# Antibody design against YlbF: a notebook of edits

The target is the cell fate regulator YlbF, a YheA/YmcA/DUF963 family protein from Acidaminobacter.

Target sequence: MNVYDAANTLAHAIKNSEEYKNYKHMETAIKTHEPVKKMIDDFHAKQFELQKKQLSGETPSEFEMKQLQKLAETASVDPLARDFLTAEMRFSLMMQDVSKILSDVMEVEKLQ

Starting antibody Fv, heavy chain (H:) and light chain (L:), each numbered sequentially from its first residue: VH: EVQLVESGGGLVKPGGSLKLSCAASGFTFSNYYMSWVRQTPEKRLEWVAMIAYDGNKKYYPDSVKGRFTISRDNAKNTLYLQMSSLRSEDTAMYYCARIILFYSLDYWGQGTLVTVSA VL: DIQMTQSPASQSASLGESVTITCLASQTISFFLAWYQQKPGKSPQLLIYAVLLLADGVPSRFSGSGSGTKFSFKISSLQAEDFVSYYCQQSASDPLTFGGGTKLEIK

The predicted pose of the binder on its target:
Amino acid sequence: MNVYDAANTLAHAIKNSEEYKNYKHMETAIKTHEPVKKMIDDFHAKQFELQKKQLSGETPSEFEMKQLQKLAETASVDPLARDFLTAEMRFSLMMQDVSKILSDVMEVEKLQ
Amino acid sequence: EVQLVESGGGLVKPGGSLKLSCAASGFTFSNYYMSWVRQTPEKRLEWVAMIAYDGNKKYYPDSVKGRFTISRDNAKNTLYLQMSSLRSEDTAMYYCARIILFYSLDYWGQGTLVTVSA
Amino acid sequence: DIQMTQSPASQSASLGESVTITCLASQTISFFLAWYQQKPGKSPQLLIYAVLLLADGVPSRFSGSGSGTKFSFKISSLQAEDFVSYYCQQSASDPLTFGGGTKLEIK
Repeated sequence: MNVYDAANTLAHAIKNSEEYKNYKHMETAIKTHEPVKKMIDDFHAKQFELQKKQLSGETPSEFEMKQLQKLAETASVDPLARDFLTAEMRFSLMMQDVSKILSDVMEVEKLQ
Repeated sequence: EVQLVESGGGLVKPGGSLKLSCAASGFTFSNYYMSWVRQTPEKRLEWVAMIAYDGNKKYYPDSVKGRFTISRDNAKNTLYLQMSSLRSEDTAMYYCARIILFYSLDYWGQGTLVTVSA
Repeated sequence: DIQMTQSPASQSASLGESVTITCLASQTISFFLAWYQQKPGKSPQLLIYAVLLLADGVPSRFSGSGSGTKFSFKISSLQAEDFVSYYCQQSASDPLTFGGGTKLEIK
């Protein structure tokens, strides 16, 4: 099997996964629900803010953690937001695992 | 106030059947996935079943698949677990639980005891 | 299936001390980790979800951390009511699975 055939086989396996199907279903389901999309965007923005702080060695404040907790509580009440965030996270986990398998090949500097 | 109240537990012989009920109140029942979780006499927690909003998707571990059926009646705000072909290892306290973000279980009922003994 | 190995199975501690309970997952579970408290004769109660988010009404002396396969649950400044049982749970993959539990006992 050549590299391109293997890549296409992987793409097919991803598209047939429960994680991909659930994520794509939820992506379509929220498409016309602007309040749900805003809820998700607000959660993502705060999550990204705190992740960026942690990468720089900073500790999020108690207030910032409370903000994230409140956004999570709000999303947990709405079935579309809840299902989208859950499906997105499971799909992201699967793709992160795939990326980890490929990471050694893509780290050219470490091949020395 | 979110409340979940289980009922229908009891003593049953191996191979027997029981149907558990869970009455829900204080929230919009039809907006939540629901679950059954059991706790064995050894205090181990085991997930037993999960059901989607309208009952169109049901999920089970292999240990109970084919013997247990989860169902719900959204008009009555009630969750059910039909158990058949019961075994001694099914002896446990059975809890009804509400599923939220990331499949966490935020509210649990008080439980109903099922004892399977000759 | 994802196995959750929780340790220790029991732990003795004094009031005001801090304790840490650990769960190891047999594979990566990302943010799909929750912690539950169970008082004797009562049902479990959600304390922490998504590794580190406190459930509503949970005191700040409870905290969670971890990533990948290794997760920690910490109680700072132990109170009398904290000497009960604790369980972790993964939800990254079906079936949902729980750790074996940790009973916290007063020394």

Everything said here about structure and binding is inferred by computation; none of it has been observed in an experiment.

## L:S91T

The first design makes one edit, L:S91T, in CDR-L3, and its predicted affinity is much lower. In the parent sequence, S91 makes a hydrogen bond to the target's R90 through its backbone. With T91 the model finds no reliable placement of the antibody, so no new contacts can be read. Threonine is bulkier than serine, and that extra size may be unwelcome here, though the contacts cannot confirm it. The parent sequence stays as it was.

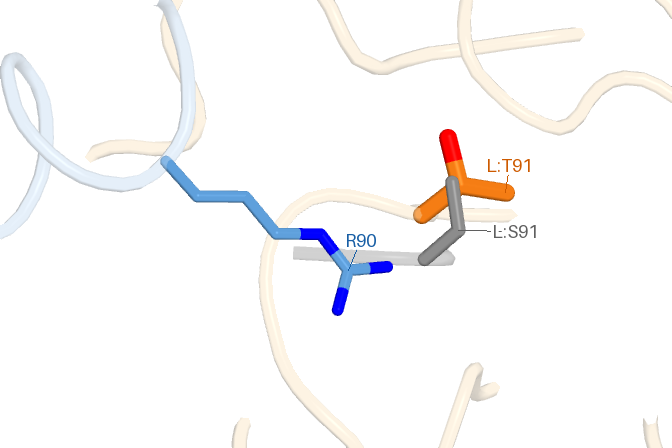
L:S91T beside the target's R90, with the old side chain in gray, the new one in orange and target residues in blue. Throughout, dashed lines are the polar contacts of just the one model drawn; some don't hold up in repeat predictions, and the text doesn't count them.

## L:L52M

The edit is L:L52M, in CDR-L2. Predicted affinity is again much lower, and S91 is back in place for this comparison. L52 rests against the target's M65, one nonpolar side chain on another. M52 is nonpolar too, yet the modelled complex loses its definite arrangement. Polarity therefore gives no explanation, and the contacts offer no other. L52 is kept.

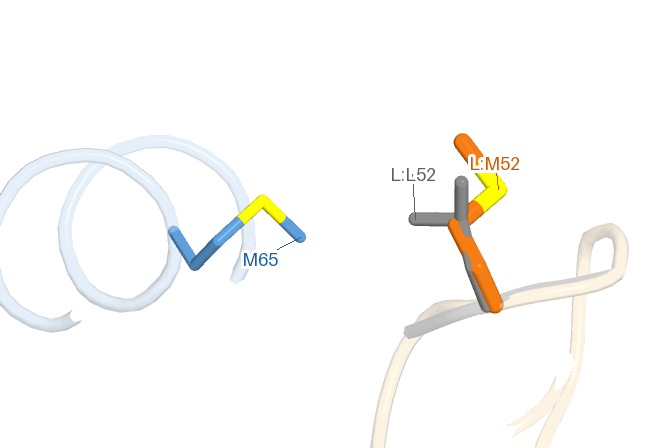
L:L52M near the target's M65, with the variant laid onto the earlier design's pose.

## H:L101M

This design carries H:L101M, in CDR-H3, and its predicted affinity is lower. L101 sits against the target's A72, R82 and L85. M101 keeps all of these and adds S76, while L:Y49 loses its contact with A72. Leucine is the more compact and less flexible side chain, which may suit this spot better, but the contacts of residue 101 alone would not have foretold the drop. The parent sequence is unchanged.

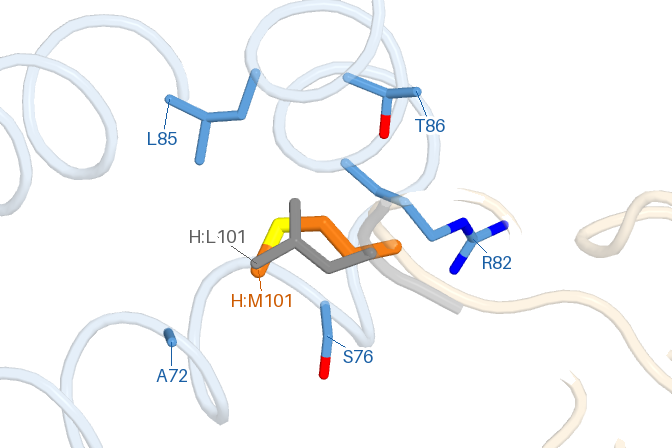
H:L101M with the target's A72, S76, R82, L85 and T86.

## H:L101E

At the same position, the edit is now H:L101E. Predicted affinity is much lower. Leucine's nonpolar contacts with A72, R82 and L85 give way to a model with no dependable docking. A negative charge could in principle attract R82, but it is also costly to bury beside A72 and L85, and that cost probably dominates. L101 remains.

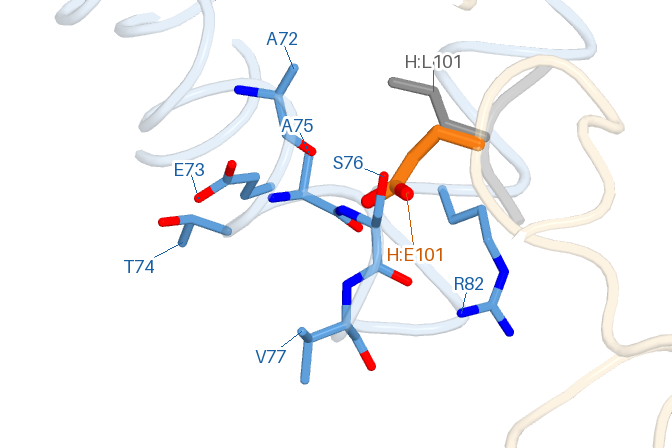
H:L101E near the target's A72, E73, T74, A75, S76, V77 and R82, with the variant laid onto the earlier design's pose.

## H:I99L, L:L54F and L:S91T

Three edits arrive together: H:I99L in CDR-H3, L:L54F in CDR-L2 and L:S91T in CDR-L3. Predicted affinity is lower for the set. I99 only grazes the target's R82, and L99 has no lasting contact. L54 lies at the edge of Q69; F54 gains a backbone hydrogen bond to it. T91 keeps the backbone hydrogen bond to R90.

Elsewhere, H:F102 reaches F43, L:F32 reaches L93 and L:L53 reaches A72, while L:Y49 lets go of A72. The gains do not explain the decline, and no single edit can be blamed. None is carried forward.

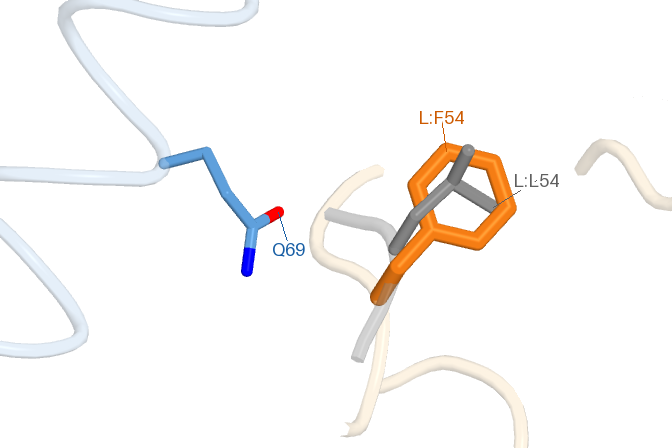
L:L54F beside the target's Q69.

## L:F32Y

The edit is L:F32Y, in CDR-L1, and predicted affinity is much lower. F32 lies against the target's M89 and R90. Tyrosine keeps the aromatic ring but adds a hydroxyl, and the model no longer commits to one binding arrangement. The likely problem is a polar group placed where a plain ring is preferred. F32 stays in the parent sequence.

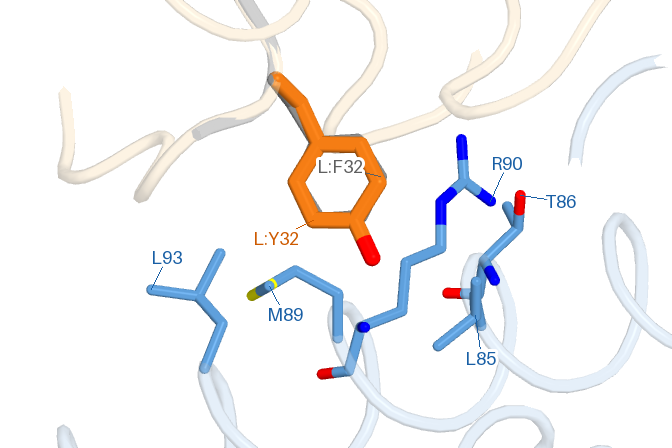
L:F32Y with the target's L85, T86, M89, R90 and L93, the variant laid onto the earlier design's pose.

## H:L101Y, L:S30M and L:L96M

This design combines H:L101Y in CDR-H3, L:S30M in CDR-L1 and L:L96M in CDR-L3. Its predicted affinity is much lower. Before the edits, L101 touches A72, R82 and L85, S30 touches L93, and L96 only brushes R90. Afterwards the complex has no trustworthy geometry at any of the three positions. Tyrosine is larger and more polar than leucine, which may hurt at 101, but the edits are not separated. All three are dropped.

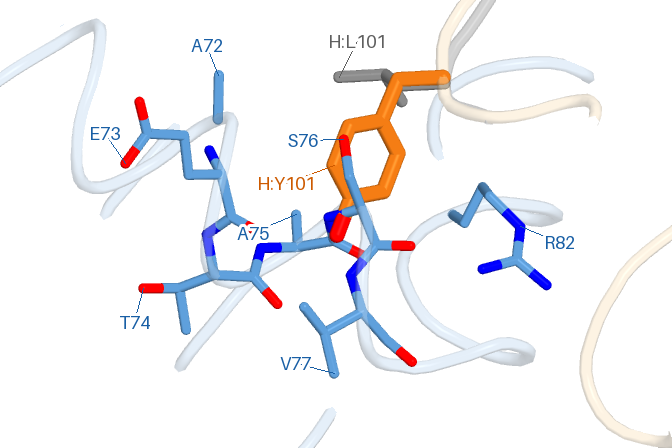
H:L101Y near the target's A72, E73, T74, A75, S76, V77 and R82, with the variant laid onto the earlier design's pose.

## L:T28N

With the single edit L:T28N, in CDR-L1, predicted affinity is higher. T28 rests against the target's L93. N28 keeps that contact and adds a hydrogen bond to Q96. Asparagine's amide suits a polar neighbor such as Q96, so the new bond may account for part of the gain. L:T28N is carried forward, and the parent sequence now has N28.

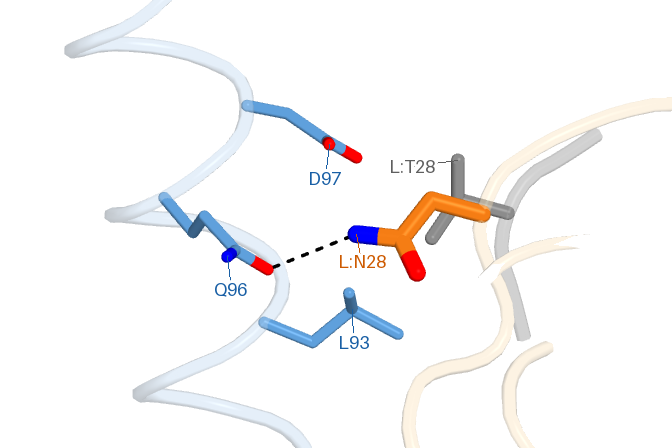
L:T28N with the target's L93, Q96 and D97.

## H:N31F, H:F102M and L:L53R

The edits are H:N31F in CDR-H1, H:F102M in CDR-H3 and L:L53R in CDR-L2, and together they leave predicted affinity much lower. In the parent sequence, N31 makes a backbone hydrogen bond to R82. F102 lies against L85, T86 and M89 and bonds to T86 through its backbone. L53 covers L68 and Q69.

No settled complex comes out of the model. Putting arginine's charge against L68 is a plausible fault, but the set does not show which edit matters most. The parent sequence keeps N31, F102 and L53.

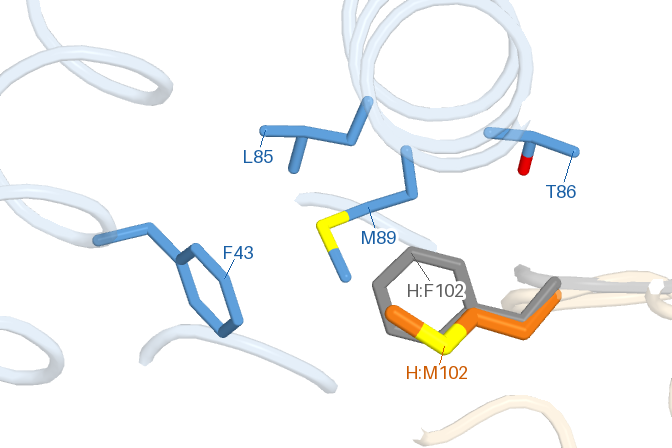
H:F102M with the target's F43, L85, T86 and M89, the variant laid onto the earlier design's pose.

## H:Y32F, H:Y103E and L:L52M

Three edits are made at once: H:Y32F in CDR-H1, H:Y103E in CDR-H3 and L:L52M in CDR-L2. Predicted affinity is higher. F32 of the heavy chain keeps Y32's contact with R82 and adds V77. Y103 had lain against T86 and R90; E103 instead forms a salt bridge with R90, while L:D94 gives up its own. M52 still touches M65. H:I100 also gains S76, and L:F32 gains L93.

Opposite charges at E103 and R90 offer a plausible reason, but the credit stays shared. All three edits join L:T28N in the parent sequence.

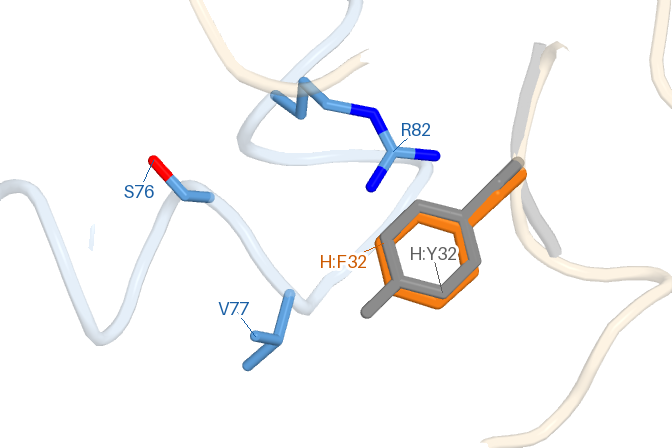
H:Y32F with the target's S76, V77 and R82.

## L:Y49P

The edit is L:Y49P, at a framework position, and it makes predicted affinity much lower. Y49 places its aromatic ring against the target's A72. Proline has no such ring and also stiffens the backbone, and the model cannot fix how the two proteins meet. Either change could be responsible. Y49 is retained.

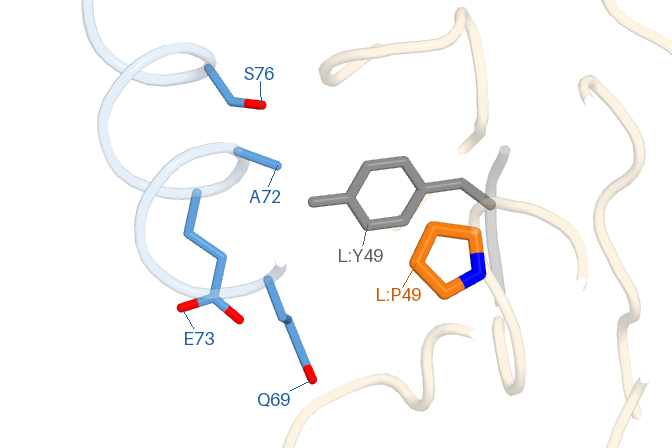
L:Y49P with the target's Q69, A72, E73 and S76.

## L:L53S

Here the edit is L:L53S, in CDR-L2. Predicted affinity is much lower. L53 covers the target's L68 and Q69 with a nonpolar side chain; S53 is smaller and polar, and the modelled interface loses its definition. The loss of greasy surface against L68 is the likely reason. L53 stays.

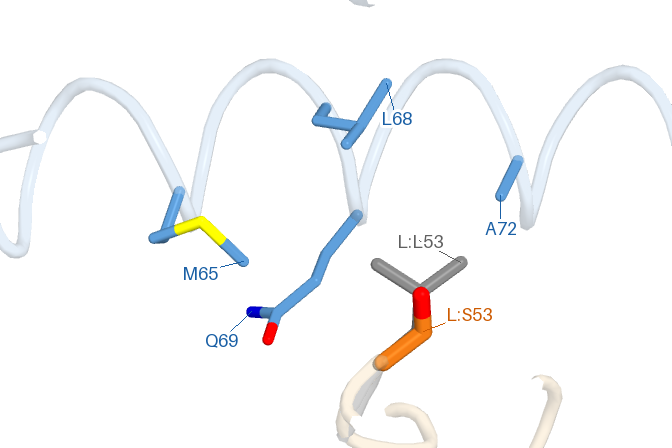
L:L53S near the target's M65, L68, Q69 and A72, with the variant laid onto the earlier design's pose.

## H:L101F, H:E103G and L:N28T

This design joins H:L101F and H:E103G, both in CDR-H3, with L:N28T in CDR-L1, which restores the starting residue. Predicted affinity is much lower. In the parent sequence, L101 touches A72, S76, R82 and L85, E103 pairs with R90, and N28 rests on L93 with hydrogen bonds to Q96 and D97.

The edited complex has no clear pose. Glycine cannot supply E103's charge, a likely part of the loss, but the edits are not told apart. None is kept.

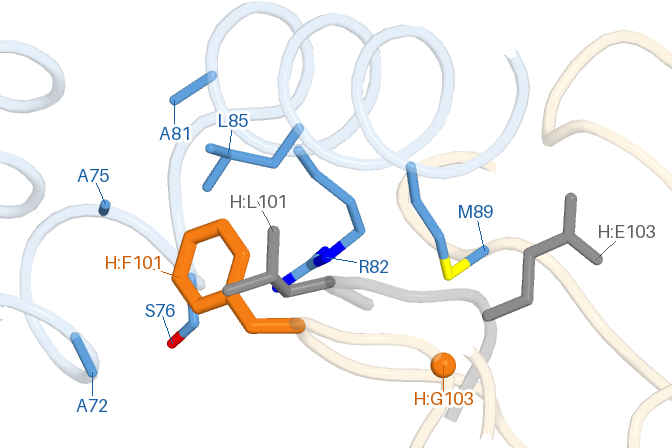
H:L101F and H:E103G with the target's A72, A75, S76, A81, R82, L85 and M89.

## L:N28H

The edit is L:N28H, in CDR-L1, and predicted affinity is essentially unchanged. H28 still rests against L93 but loses N28's hydrogen bonds to Q96 and D97. Those bonds may therefore be worth little by themselves, or histidine may make up for them in a way the contacts do not show. The parent sequence keeps N28.

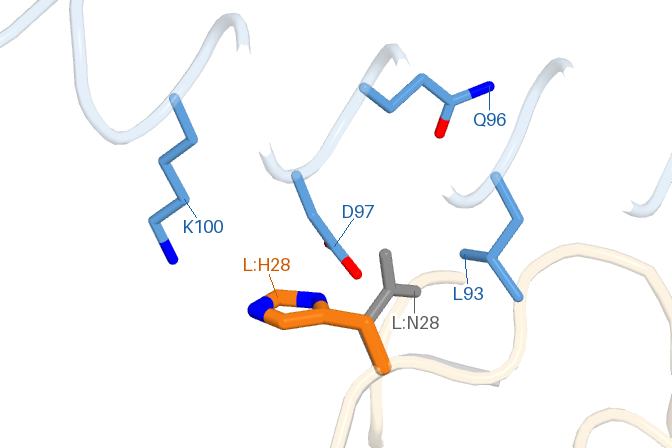
L:N28H with the target's L93, Q96, D97 and K100.

## H:E103Y

The edit H:E103Y restores the starting residue in CDR-H3, this time alone, and predicted affinity is much lower. Y103 again lies against T86 and R90, and L:D94 regains its salt bridge with R90. That does not make up for losing E103's own salt bridge. A negative charge at 103 appears to serve R90 better than an aromatic ring does in this sequence. E103 stays.

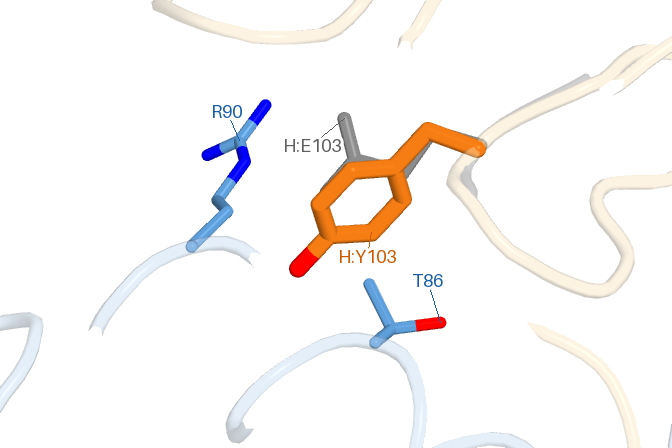
H:E103Y with the target's T86 and R90.

## L:F31M

With L:F31M, in CDR-L1, predicted affinity is higher. F31 and M31 both rest against the target's M89, and H:F102 loses its contact with L85. Methionine is nonpolar like phenylalanine but more flexible, which may help it settle against M89. The listed contacts alone do not explain the gain. L:F31M is carried forward.

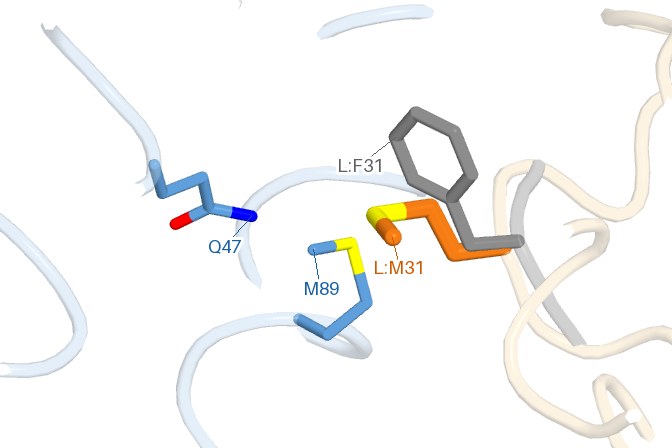
L:F31M with the target's Q47 and M89.

## L:L53G

The edit is L:L53G, in CDR-L2, and predicted affinity is much lower. L53 lies over L68 and Q69. Glycine has no side chain to cover them, and the model loses a consistent docking position. The missing nonpolar surface is again the likely cause. L53 remains in the parent sequence.

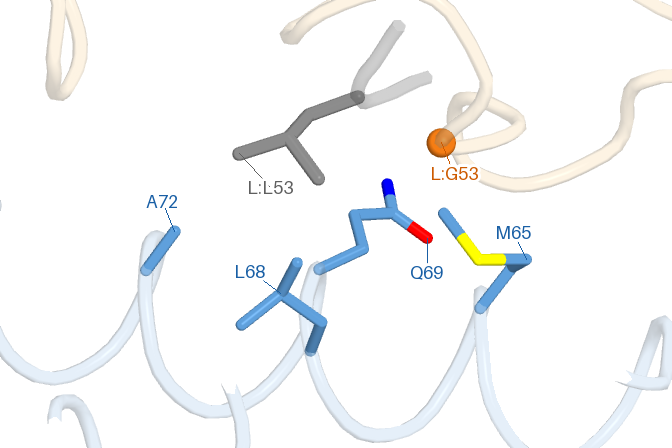
L:L53G with the target's M65, L68, Q69 and A72.

## The resulting sequence

The best design overall carries L:T28N, H:Y32F, H:Y103E, L:L52M and L:F31M. Its predicted affinity is much higher than that of the starting antibody.

Final sequence: VH: EVQLVESGGGLVKPGGSLKLSCAASGFTFSNFYMSWVRQTPEKRLEWVAMIAYDGNKKYYPDSVKGRFTISRDNAKNTLYLQMSSLRSEDTAMYYCARIILFESLDYWGQGTLVTVSA VL: DIQMTQSPASQSASLGESVTITCLASQNISMFLAWYQQKPGKSPQLLIYAVMLLADGVPSRFSGSGSGTKFSFKISSLQAEDFVSYYCQQSASDPLTFGGGTKLEIK

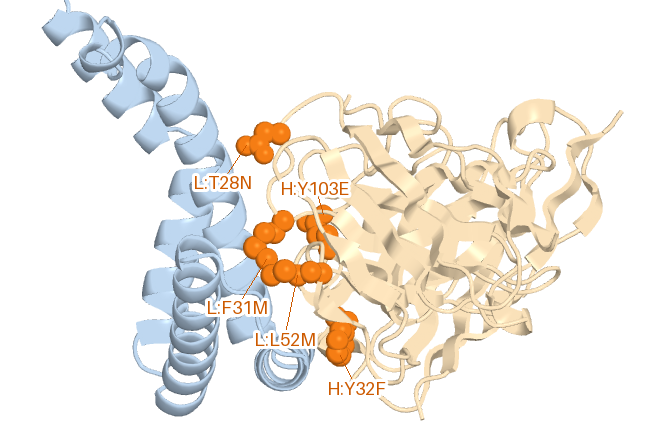
The whole final complex, with the target in pale blue, the binder in pale orange and the side chains that differ from the start as orange spheres.

## What this target wants from a binder

The predictions favor a binder that covers the target's nonpolar helix surface and answers its arginines with suitable partners.

At H:101, leucine is favored beside S76, R82 and L85. Methionine lowers predicted affinity and glutamate lowers it much more; tyrosine and phenylalanine also fare badly, though only in combined edits. At L:53, leucine over L68 and Q69 is strongly favored over serine or glycine, and arginine fails as part of a set.

R90 favors glutamate at H:103, as the return to tyrosine shows. It also lies beside L:F32, where a plain phenylalanine ring is preferred to tyrosine. The backbone hydrogen bond from L:S91 is best left with serine, since threonine does poorly alone and in combination.

Near M89, methionine at L:31 is favored over phenylalanine. Near L93, asparagine at L:28 improves on threonine, and histidine does about as well, so a hydrogen bond there looks helpful but not essential. Tyrosine at L:49, against A72, should not become proline.

Two points stay open. L:L52M does badly alone in the starting sequence yet belongs to a successful set, so its value seems to depend on its surroundings. H:Y32F was tried only in that set, so its own share is unknown.

The predictions advise against charged or small polar side chains over the nonpolar patches, and against assuming that an added contact means tighter binding.